The target is a DUF4259 domain-containing protein.

Its sequence is: MGAWGVDTFDNDTACDWAASLEDYEDLSLVTSALQTAIDESEDYLNADVASAALAACEVIARLHGRFGARNSYTESVDEWVRAHPLVPDDSIVALALEAIDAVLGKHSELRQLWEEGDGNAAAWKQSVESLRRRVSG

We start from this 82-residue minibinder: QSPAENAYFRSPLGRLFAKKSKKLIELMERWKREGLADEEMIRVYERFKELFYSGGPIEEIFLTVLELKALMRKAEKARRRQ

The predicted pose of the binder on its target:
């Protein structure tokens, strides 16, 4: 995974996941990404899986009209959300919040990589906490 | 600069990216040998490889990886429809 910023779509993994979403008209890819992160968090949550789970959470937040950053890297997800005005139910929202707990949790490779890096861990955590608020809304 | 000399690649995230990039190179060399890569895909792959090993701007490396992966995904979809 290559990251050029702390926001959810500022990395190649999240952008690749967003491109895959274009093949779907429902939330099945979203729920799959969330469940995979939750399942892996019991042992070792891979950074790519965590990044995809955060991207899935962004879809949920944006379907509720609560957008984070909007730029060229978010265009495909923002267009997808506009074209598919689905209403995530309470169970999917709960799944997203659990996935965020997993990404911020003890077994998260993504969290460890940011914490071991040069000075951006706090900004990354603030970005993820903002996403949690937008999901829970 | 080479990947070893680019400061980004000394960071933990940069080391992970370098490892994944080397695996992508191995995969693309296999695609080339097997005739699975068209002319456009080979051109983007060779540009990515040049930037990666010469230490080009990290943003250009990220963009070429995204473009390459999009072409590979399109090619895989076309083969599944056969």
């Amino acid at each position: 995974m290559g990251a050029w910023g702390v926001d959810t779509f500022d990395n190649d993994t999240a952008c690749d996941w967003a491109a895959s979403l274009e093949d779907y008209e429902d939330l099945s890819l979203v729920t799959s990404a969330l469940q995979t992160a939750i399942d892996e968090s019991e042992d070792y949550l891979n950074a790519d899986v965590a990044s995809a789970a955060l991207a899935a959470c962004e879809v949920i937040a944006r379907l509720h009209g609560r957008f984070g950053a909007r730029n060229s890297y978010t265009e495909s997800v923002d267009e997808w959300v506009r074209a598919h005005p689905l209403v995530p139910d309470d169970s999917i929202v709960a799944l997203a919040l659990e996935a965020i707990d997993a990404v911020l949790g003890k077994h998260s490779e993504l969290r460890q990589l940011w914490e071991e890096g040069d000075g951006n861990a706090a900004a990354w955590k603030q970005s993820v906490e903002s996403l949690r608020r937008r999901v829970s809304g | 600069q080479s990947p070893a000399e680019n400061a980004y690649f000394r960071s933990p995230l940069g080391r992970l990216f370098a490892k994944k990039s080397k695996k992508l190179i191995e995969l693309m060399e296999r695609w080339k040998r097997e005739g699975l890569a068209d002319e456009e895909m080979i051109r983007v792959y060779e540009r990515f490889k040049e930037l990666f090993y010469s230490g080009g701007p990290i943003e250009e490396i990220f963009l070429t990886v995204l473009e390459l992966k999009a072409l590979m995904r399109k090619a895989e979809k076309a083969r599944r429809r056969q």

Every structure and outcome here is a computational prediction, judged at the binding interface, and none is measured.

Our first variant changes Leu16 to Phe and Lys20 to Tyr, both in the binder's second helix. The starting design has no reliable placement on the target, so neither old residue has contacts we can name. For binding to the target, the pair is predicted to be detrimental. The variant cannot be placed reliably either, which leaves no structural explanation. We keep the starting design.

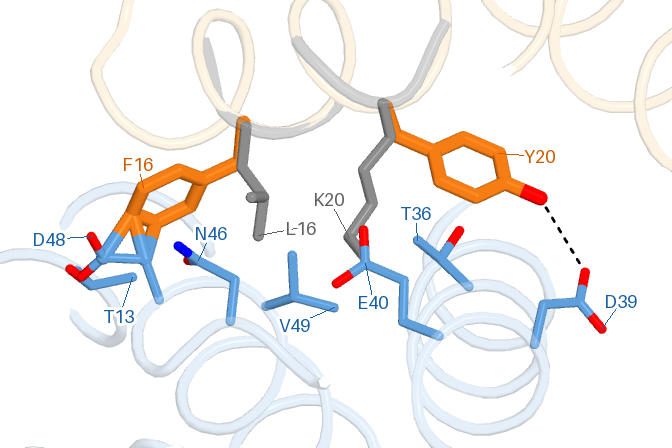
Leu16 to Phe and Lys20 to Tyr, with the old binder laid onto the new pose, old side chains gray, new ones orange, and target residues including Thr13, Asp39 and Asp48 blue. Dashes in these pictures mark polar contacts in a single prediction; only those that persist from model to model count as bonds in the text.

Now we change Leu63 to Asp and Val65 to Ser in the binder's fourth helix, again with no earlier contacts to go on. Computed for this pair: tighter binding to the target. A credible complex appears, in which Asp63 hydrogen-bonds to the target's Tyr73 and Ser65 makes no lasting contact. Aspartate can accept a hydrogen bond where leucine's side chain cannot, which may help, although the substitutions arrive together and we cannot divide the credit. Both go into the running best.

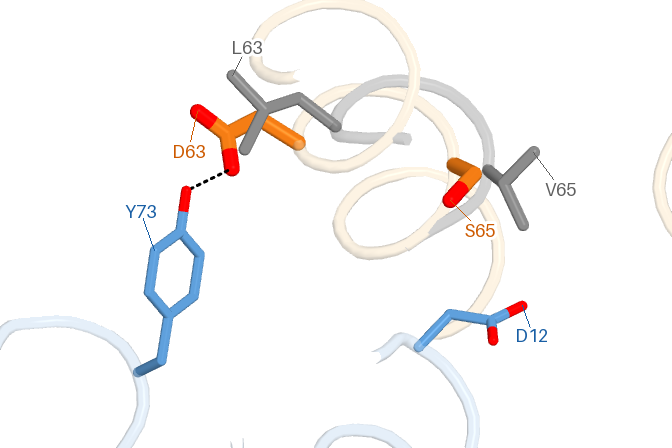
Leu63 to Asp and Val65 to Ser, with target residues Asp12 and Tyr73.

Next door, we change Phe62 to Arg. The phenylalanine rests against the target's Gly2, Ala3 and Trp4. In the model, this substitution weakens binding to the target, and the binder no longer has a dependable position. A flexible, charged side chain is probably a poor replacement for a flat nonpolar ring on this patch. Phe62 stays.

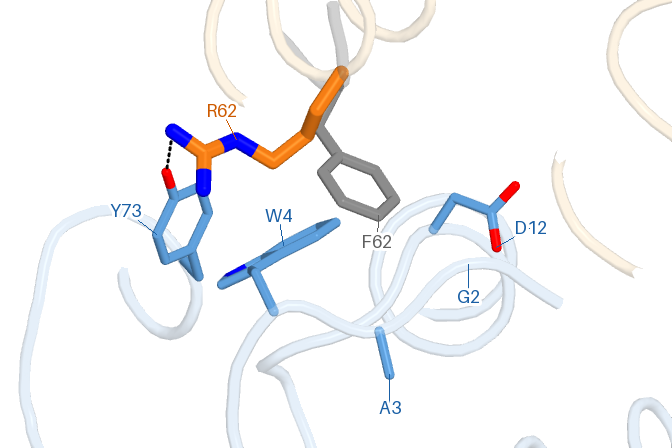
Phe62 to Arg, with target residues Gly2, Ala3, Trp4, Asp12 and Tyr73.

In the same helix, we change Glu59 to Lys. The glutamate only grazes the target's Trp4 and Tyr73. The prediction flags a possible affinity gain. Lys59 lies against Tyr73 and hydrogen-bonds to it, while a salt bridge from binder Lys20 to target Asp48 disappears. Lysine's long hydrocarbon stem may suit the aromatic ring, and its positive charge may suit this acidic target. We carry Lys59 forward.

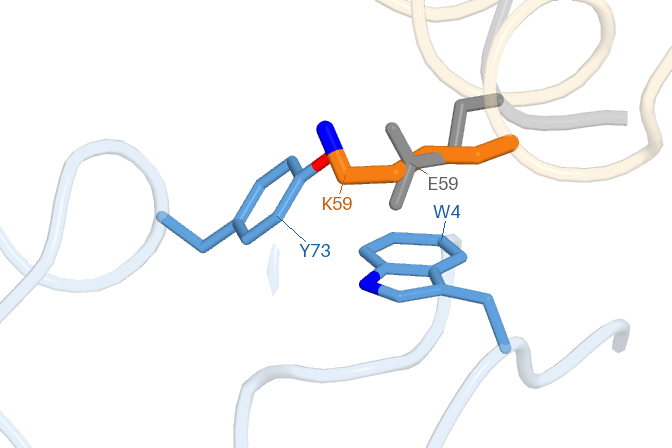
Glu59 to Lys, with target residues Trp4 and Tyr73.

Consider Asp63 to Asn, at a binder residue that both touches and hydrogen-bonds to the target's Tyr73. By the computation, this likely leaves complex formation about unaffected. Asn63 keeps both interactions, which suggests that the position needs a hydrogen-bonding group more than a negative charge. Elsewhere, binder Lys59 loses its hydrogen bond to Tyr73, and binder Lys20 regains its bridge to target Asp48. The running best keeps Asp63.

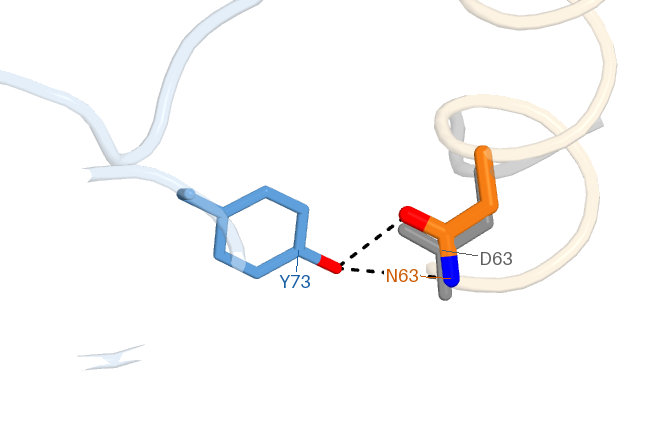
Asp63 to Asn, with target residue Tyr73.

Over in the binder's second helix, we change Leu13 to Ile. The leucine sits against the target's Met1, Leu113 and Trp114. For binding to the target, the substitution is predicted to be roughly neutral. Ile13 keeps Leu113 and Trp114 and trades Met1 for Gly2, while binder Phe62 picks up target Asp12. In this background, the two isomers seem to cover the hydrophobic patch about equally well. We retain Leu13.

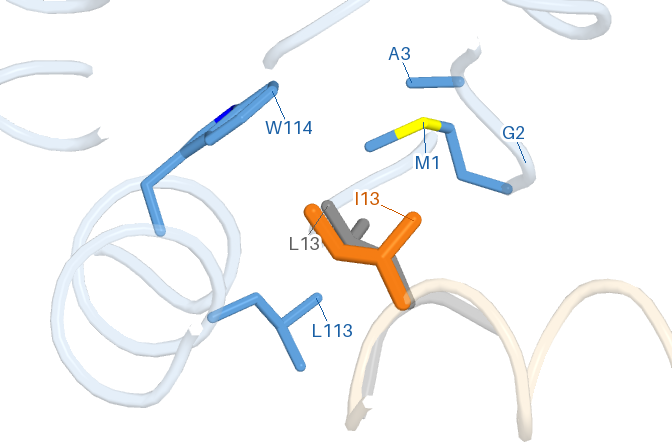
Leu13 to Ile, with target residues Met1, Gly2, Ala3, Leu113 and Trp114.

Back in the fourth helix, we change Ile58 to Phe. The isoleucine has no consistent contact with the target. Computed for this substitution: tighter binding. Phe58 reaches the target's Gly2, Ala3 and Trp4, and its neighbours adjust. Binder Lys59 now touches Trp4, and binder Phe62 gives up Ala3 while gaining the target's Asp10 and Asn11. The larger ring appears to fill space that isoleucine leaves open, letting the two phenylalanines share a broader surface. Phe58 joins the running best.

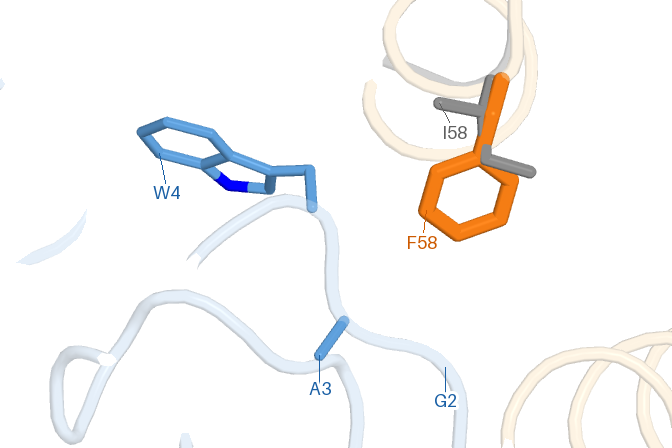
Ile58 to Phe, with target residues Gly2, Ala3 and Trp4.

On this background we try Leu13 to Ile again, with the leucine still against the target's Met1, Leu113 and Trp114. As modelled, the substitution weakens binding to the target. Ile13 keeps all those partners and adds Gly2, so the contacts do not explain the loss. Notice that a substitution tolerated in one design need not be tolerated in a close relative. Leu13 stays.

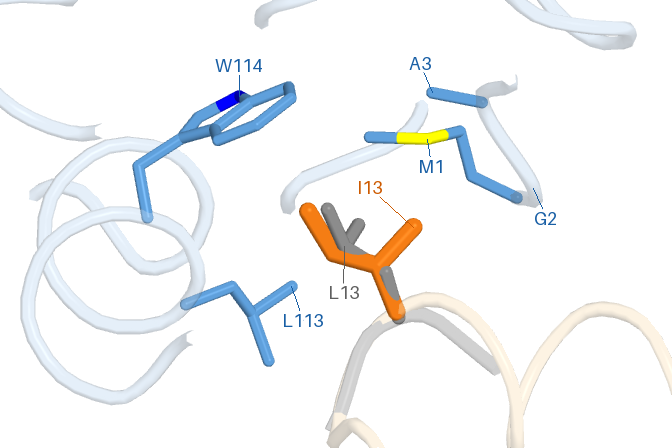
Leu13 to Ile, with the target's Met1, Gly2, Ala3, Leu113 and Trp114.

The next variant changes Ser11 to Thr, in the loop before the binder's second helix, and Glu50 to Arg, in its third helix. Neither old residue holds a contact with the target. The computed flag on this pair is a possible affinity gain. Thr11 just brushes the target's Asp118, and Arg50 finds no steady partner, so the contacts tell us little. Swapping a negative charge for a positive one could help at a distance against an acidic target, but neither substitution is tested alone. We carry both forward.

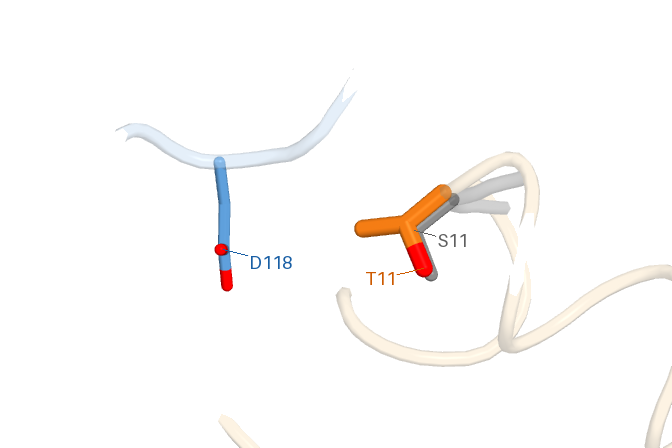
Ser11 to Thr, with target residue Asp118.

Now take Phe17 to Ile together with Arg73 to Asn. In the binder's second helix, Phe17 lies on the target's Met1, Gly2 and Asp12. In its fourth, Arg73 forms a salt bridge with target Asp16 and touches target Ala19. The prediction is that this pair strongly disfavors complex formation. No trustworthy placement remains, so we cannot name new contacts. Losing the ring, the positive charge or both could be responsible, and we keep neither substitution.

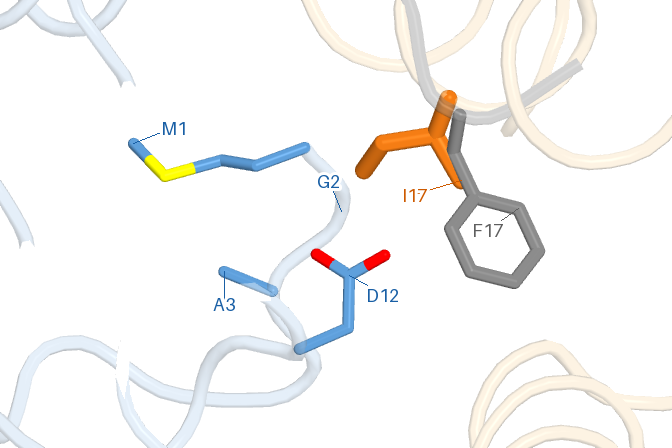
Phe17 to Ile, with the variant laid onto the earlier design's pose beside target residues Met1, Gly2, Ala3 and Asp12.

Then comes Phe17 to Leu alone, replacing that same ring on the target's Met1, Gly2 and Asp12. For binding to the target, this is predicted to be highly detrimental. Leu17 only skims Gly2. Binder Phe62 also loses Gly2, and binder Lys59 stops resting on target Tyr73, although binder Lys20 bridges to target Asp48. Being hydrophobic is apparently not enough at position 17, where the ring's reach and flat shape probably matter. Phe17 stays.

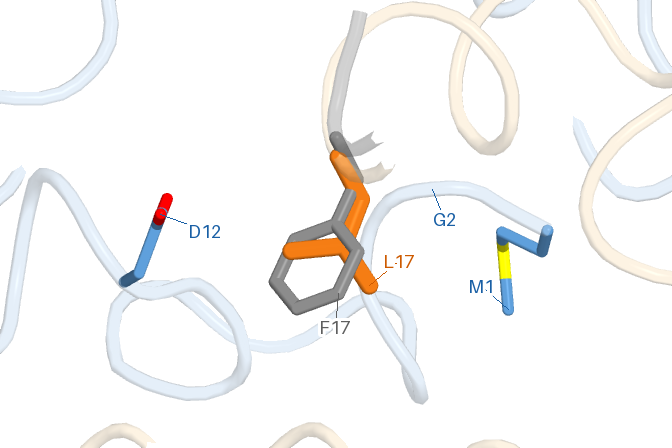
Phe17 to Leu, with target residues Met1, Gly2 and Asp12.

We next combine Phe58 to Ile with Asp63 to Asn. The phenylalanine covers the target's Gly2, Ala3 and Trp4, and the aspartate touches and hydrogen-bonds to its Tyr73. Computed for the pair: much weaker binding. Ile58 has no lasting contact, while Asn63 keeps the hydrogen bond. Among other shifts, binder Phe62 returns to target Ala3 and leaves target Asp10. Since Asn63 was tolerated earlier, the missing ring is the likelier cause, though this variant cannot establish that. The running best is unchanged.

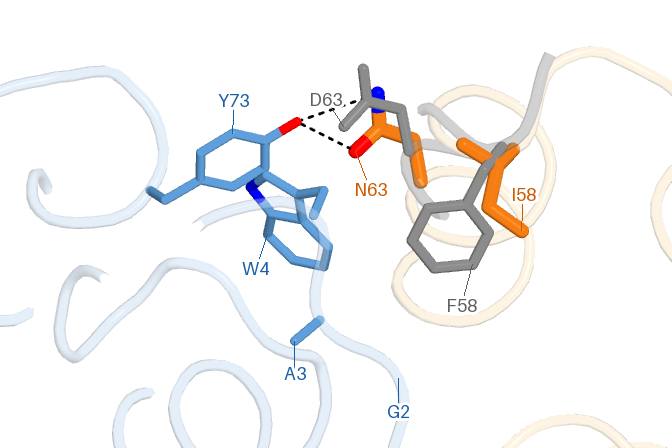
Phe58 to Ile and Asp63 to Asn, with target residues Gly2, Ala3, Trp4 and Tyr73.

Moving to the binder's first helix, we change Tyr8 to Trp. The tyrosine hydrogen-bonds to the backbone of the target's Ala3. In the model, this substitution greatly weakens binding to the target. Trp8 touches Ala3 without making that bond. Binder Phe17 loses target Met1, and binder Phe62 loses target Gly2 and Asp10. A plausible reading is that the tyrosine hydroxyl aligns the binder with the target's N-terminal segment in a way that a bigger ring cannot reproduce. We keep Tyr8.

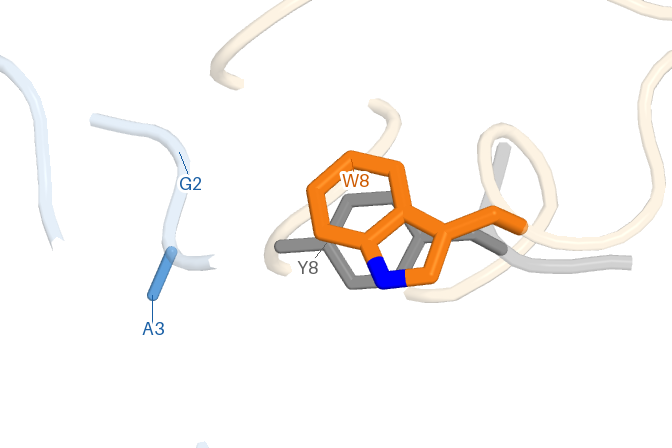
Tyr8 to Trp, with target residues Gly2 and Ala3.

In the fourth helix, we change Lys59 to Glu and Ser65 to Ala. The lysine lies along the target's Trp4 and Tyr73 and hydrogen-bonds to the latter, while the serine has no regular partner. The prediction flags a possible affinity loss, and a large one. Neither new residue holds a contact, and binder Phe17 and Phe62 each lose part of their footprint. This agrees with the earlier preference for lysine over glutamate at position 59, though Ala65 may contribute. Both substitutions are dropped.

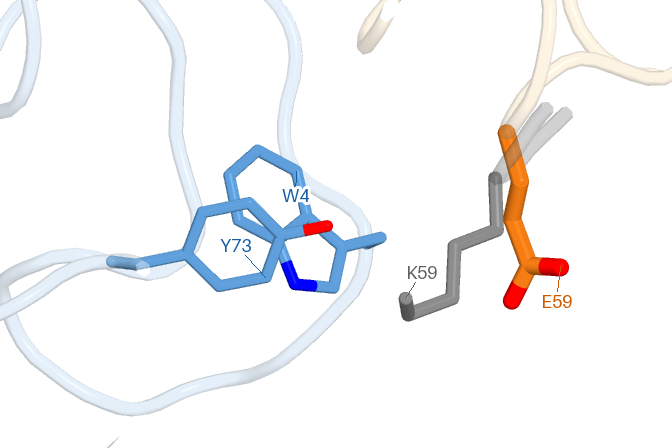
Lys59 to Glu, with target residues Trp4 and Tyr73.

Here is Phe58 to Ile by itself, at the ring that meets the target's Gly2, Ala3 and Trp4. By the computation, it likely disfavors complex formation by a wide margin. Ile58 again fails to engage, and binder Phe62 moves back to Ala3 at the expense of the target's Asp10 and Asn11. With the substitution isolated, we have better grounds to infer that Phe58 both supplies contacts and helps position its neighbour. It stays.

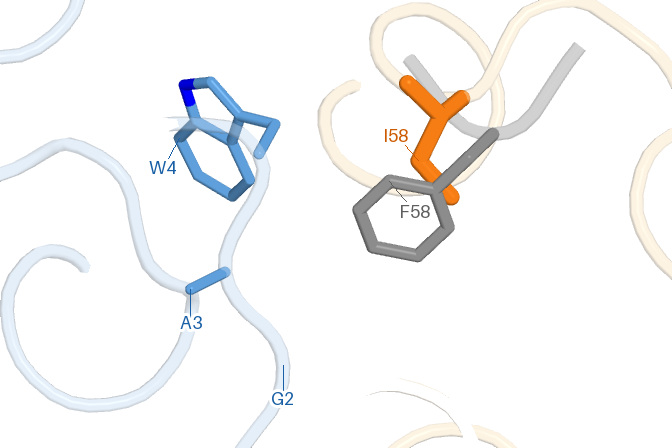
Phe58 to Ile, with target residues Gly2, Ala3 and Trp4.

Now we change Tyr8 to Ala, at the binder residue that hydrogen-bonds to the backbone of target Ala3. For binding to the target, this is predicted to be severely detrimental. Ala8 makes no steady contact, and the binder's Leu16, Phe17 and Phe62 lose the target's Leu113, Met1 and Gly2, respectively. A larger and a smaller replacement both lose the hydrogen bond and both fare badly, which points toward the hydroxyl and its placement. Tyr8 remains.

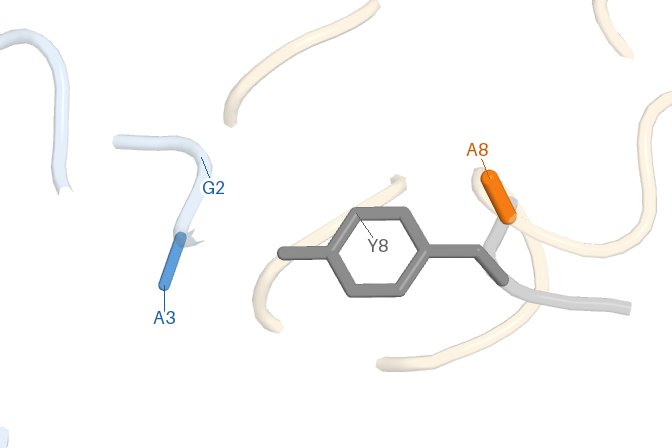
Tyr8 to Ala, with target residues Gly2 and Ala3.

Another variant pairs Leu13 to Val with Phe62 to Met. The leucine contacts the target's Met1, Leu113 and Trp114, and the phenylalanine spans its Gly2, Trp4, Asp10, Asn11, Asp12 and Tyr73. As modelled, the pair sharply weakens binding to the target. Val13 keeps only Leu113, and Met62 keeps only Gly2, Trp4 and Asp12. Both replacements seem to underfill their sites, and we cannot say which costs more. Neither is carried forward.

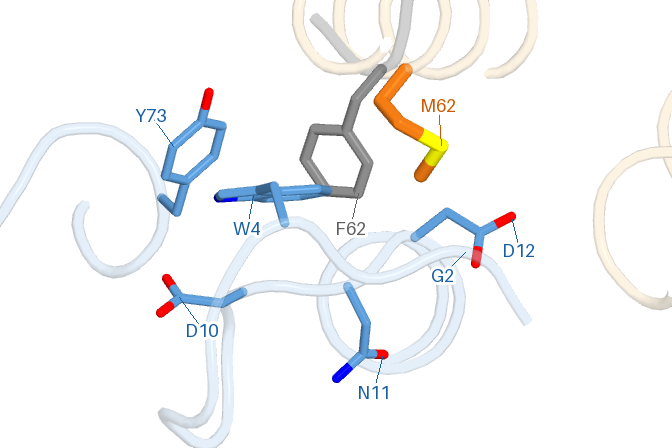
Phe62 to Met, with target residues Gly2, Trp4, Asp10, Asn11, Asp12 and Tyr73.

Consider Asp63 to Lys, where the binder's aspartate touches and hydrogen-bonds to the target's Tyr73. The computed flag is a possible large loss of affinity. The binder can no longer be placed with confidence. Given that asparagine was tolerated, this site probably calls for a short hydrogen-bond acceptor, whereas lysine is a long donor. Even an acidic target need not welcome positive charge everywhere. We keep Asp63.

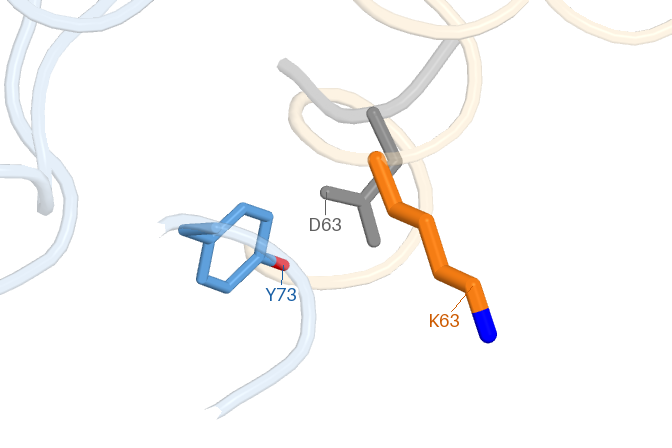
Asp63 to Lys, with target residue Tyr73.

We also try Leu13 to Phe with Phe58 to Leu. Leu13 rests on the target's Met1, Leu113 and Trp114, and Phe58 on its Gly2, Ala3 and Trp4. The model says this pair likely disfavors complex formation. Phe13 keeps the old partners and adds target Ala3 and Leu110, but Leu58 has no lasting contact. Binder Lys59 no longer lies against target Trp4 and Tyr73, and binder Pro12 loses target Glu116. The wider contact at position 13 may fail to offset the missing ring at 58, though Phe13 is never tested alone. We keep neither.

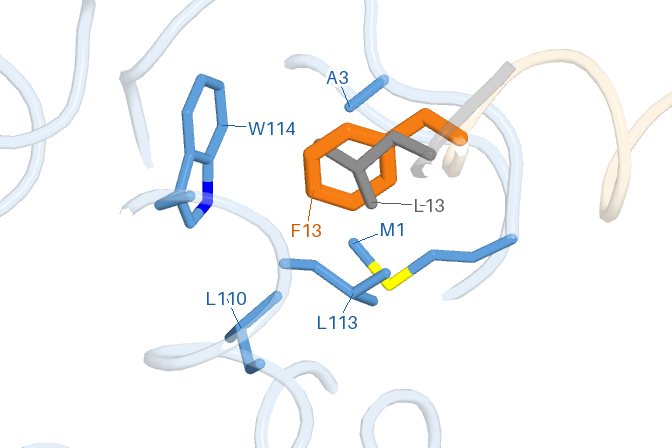
Leu13 to Phe, with target residues Met1, Ala3, Leu110, Leu113 and Trp114.

The best design overall therefore carries Ser11 to Thr, Glu50 to Arg, Ile58 to Phe, Glu59 to Lys, Leu63 to Asp and Val65 to Ser. It is predicted to bind far better than the starting design, and its interface is modelled with confidence.

Its sequence is: QSPAENAYFRTPLGRLFAKKSKKLIELMERWKREGLADEEMIRVYERFKRLFYSGGPFKEIFDTSLELKALMRKAEKARRRQ

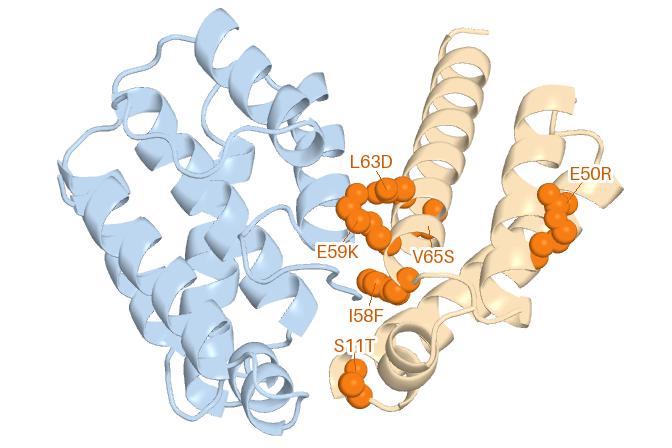
The whole final complex, with the target pale blue, the binder pale orange, and side chains that differ from the start as orange spheres.

So what does this target want from a binder? The predictions favor aromatic rings gathered around its N-terminal residues, Met1 to Trp4. On the binder, that means phenylalanine at positions 17, 58 and 62, and tyrosine at 8 to hydrogen-bond to the target's backbone. They favor leucine at 13 against the target's Leu113 and Trp114. Beside the target's Tyr73, they favor lysine at 59 and a short hydrogen-bond acceptor at 63.

Around this core, the binder's Pro12, Leu16 and Leu66 add nonpolar contact, and its Lys20, Lys69, Arg73 and Lys77 form salt bridges along the target's Asp12, Asp16 and Asp23, though no variant isolates these roles. A new salt bridge is not in itself a sign of progress: the one from binder Lys20 to target Asp48 turns up in many of the variants predicted to bind most weakly.

The predictions argue against trading the core rings for aliphatic or charged side chains, replacing Tyr8 with a residue that loses its hydrogen bond, and placing glutamate at 59 or lysine at 63.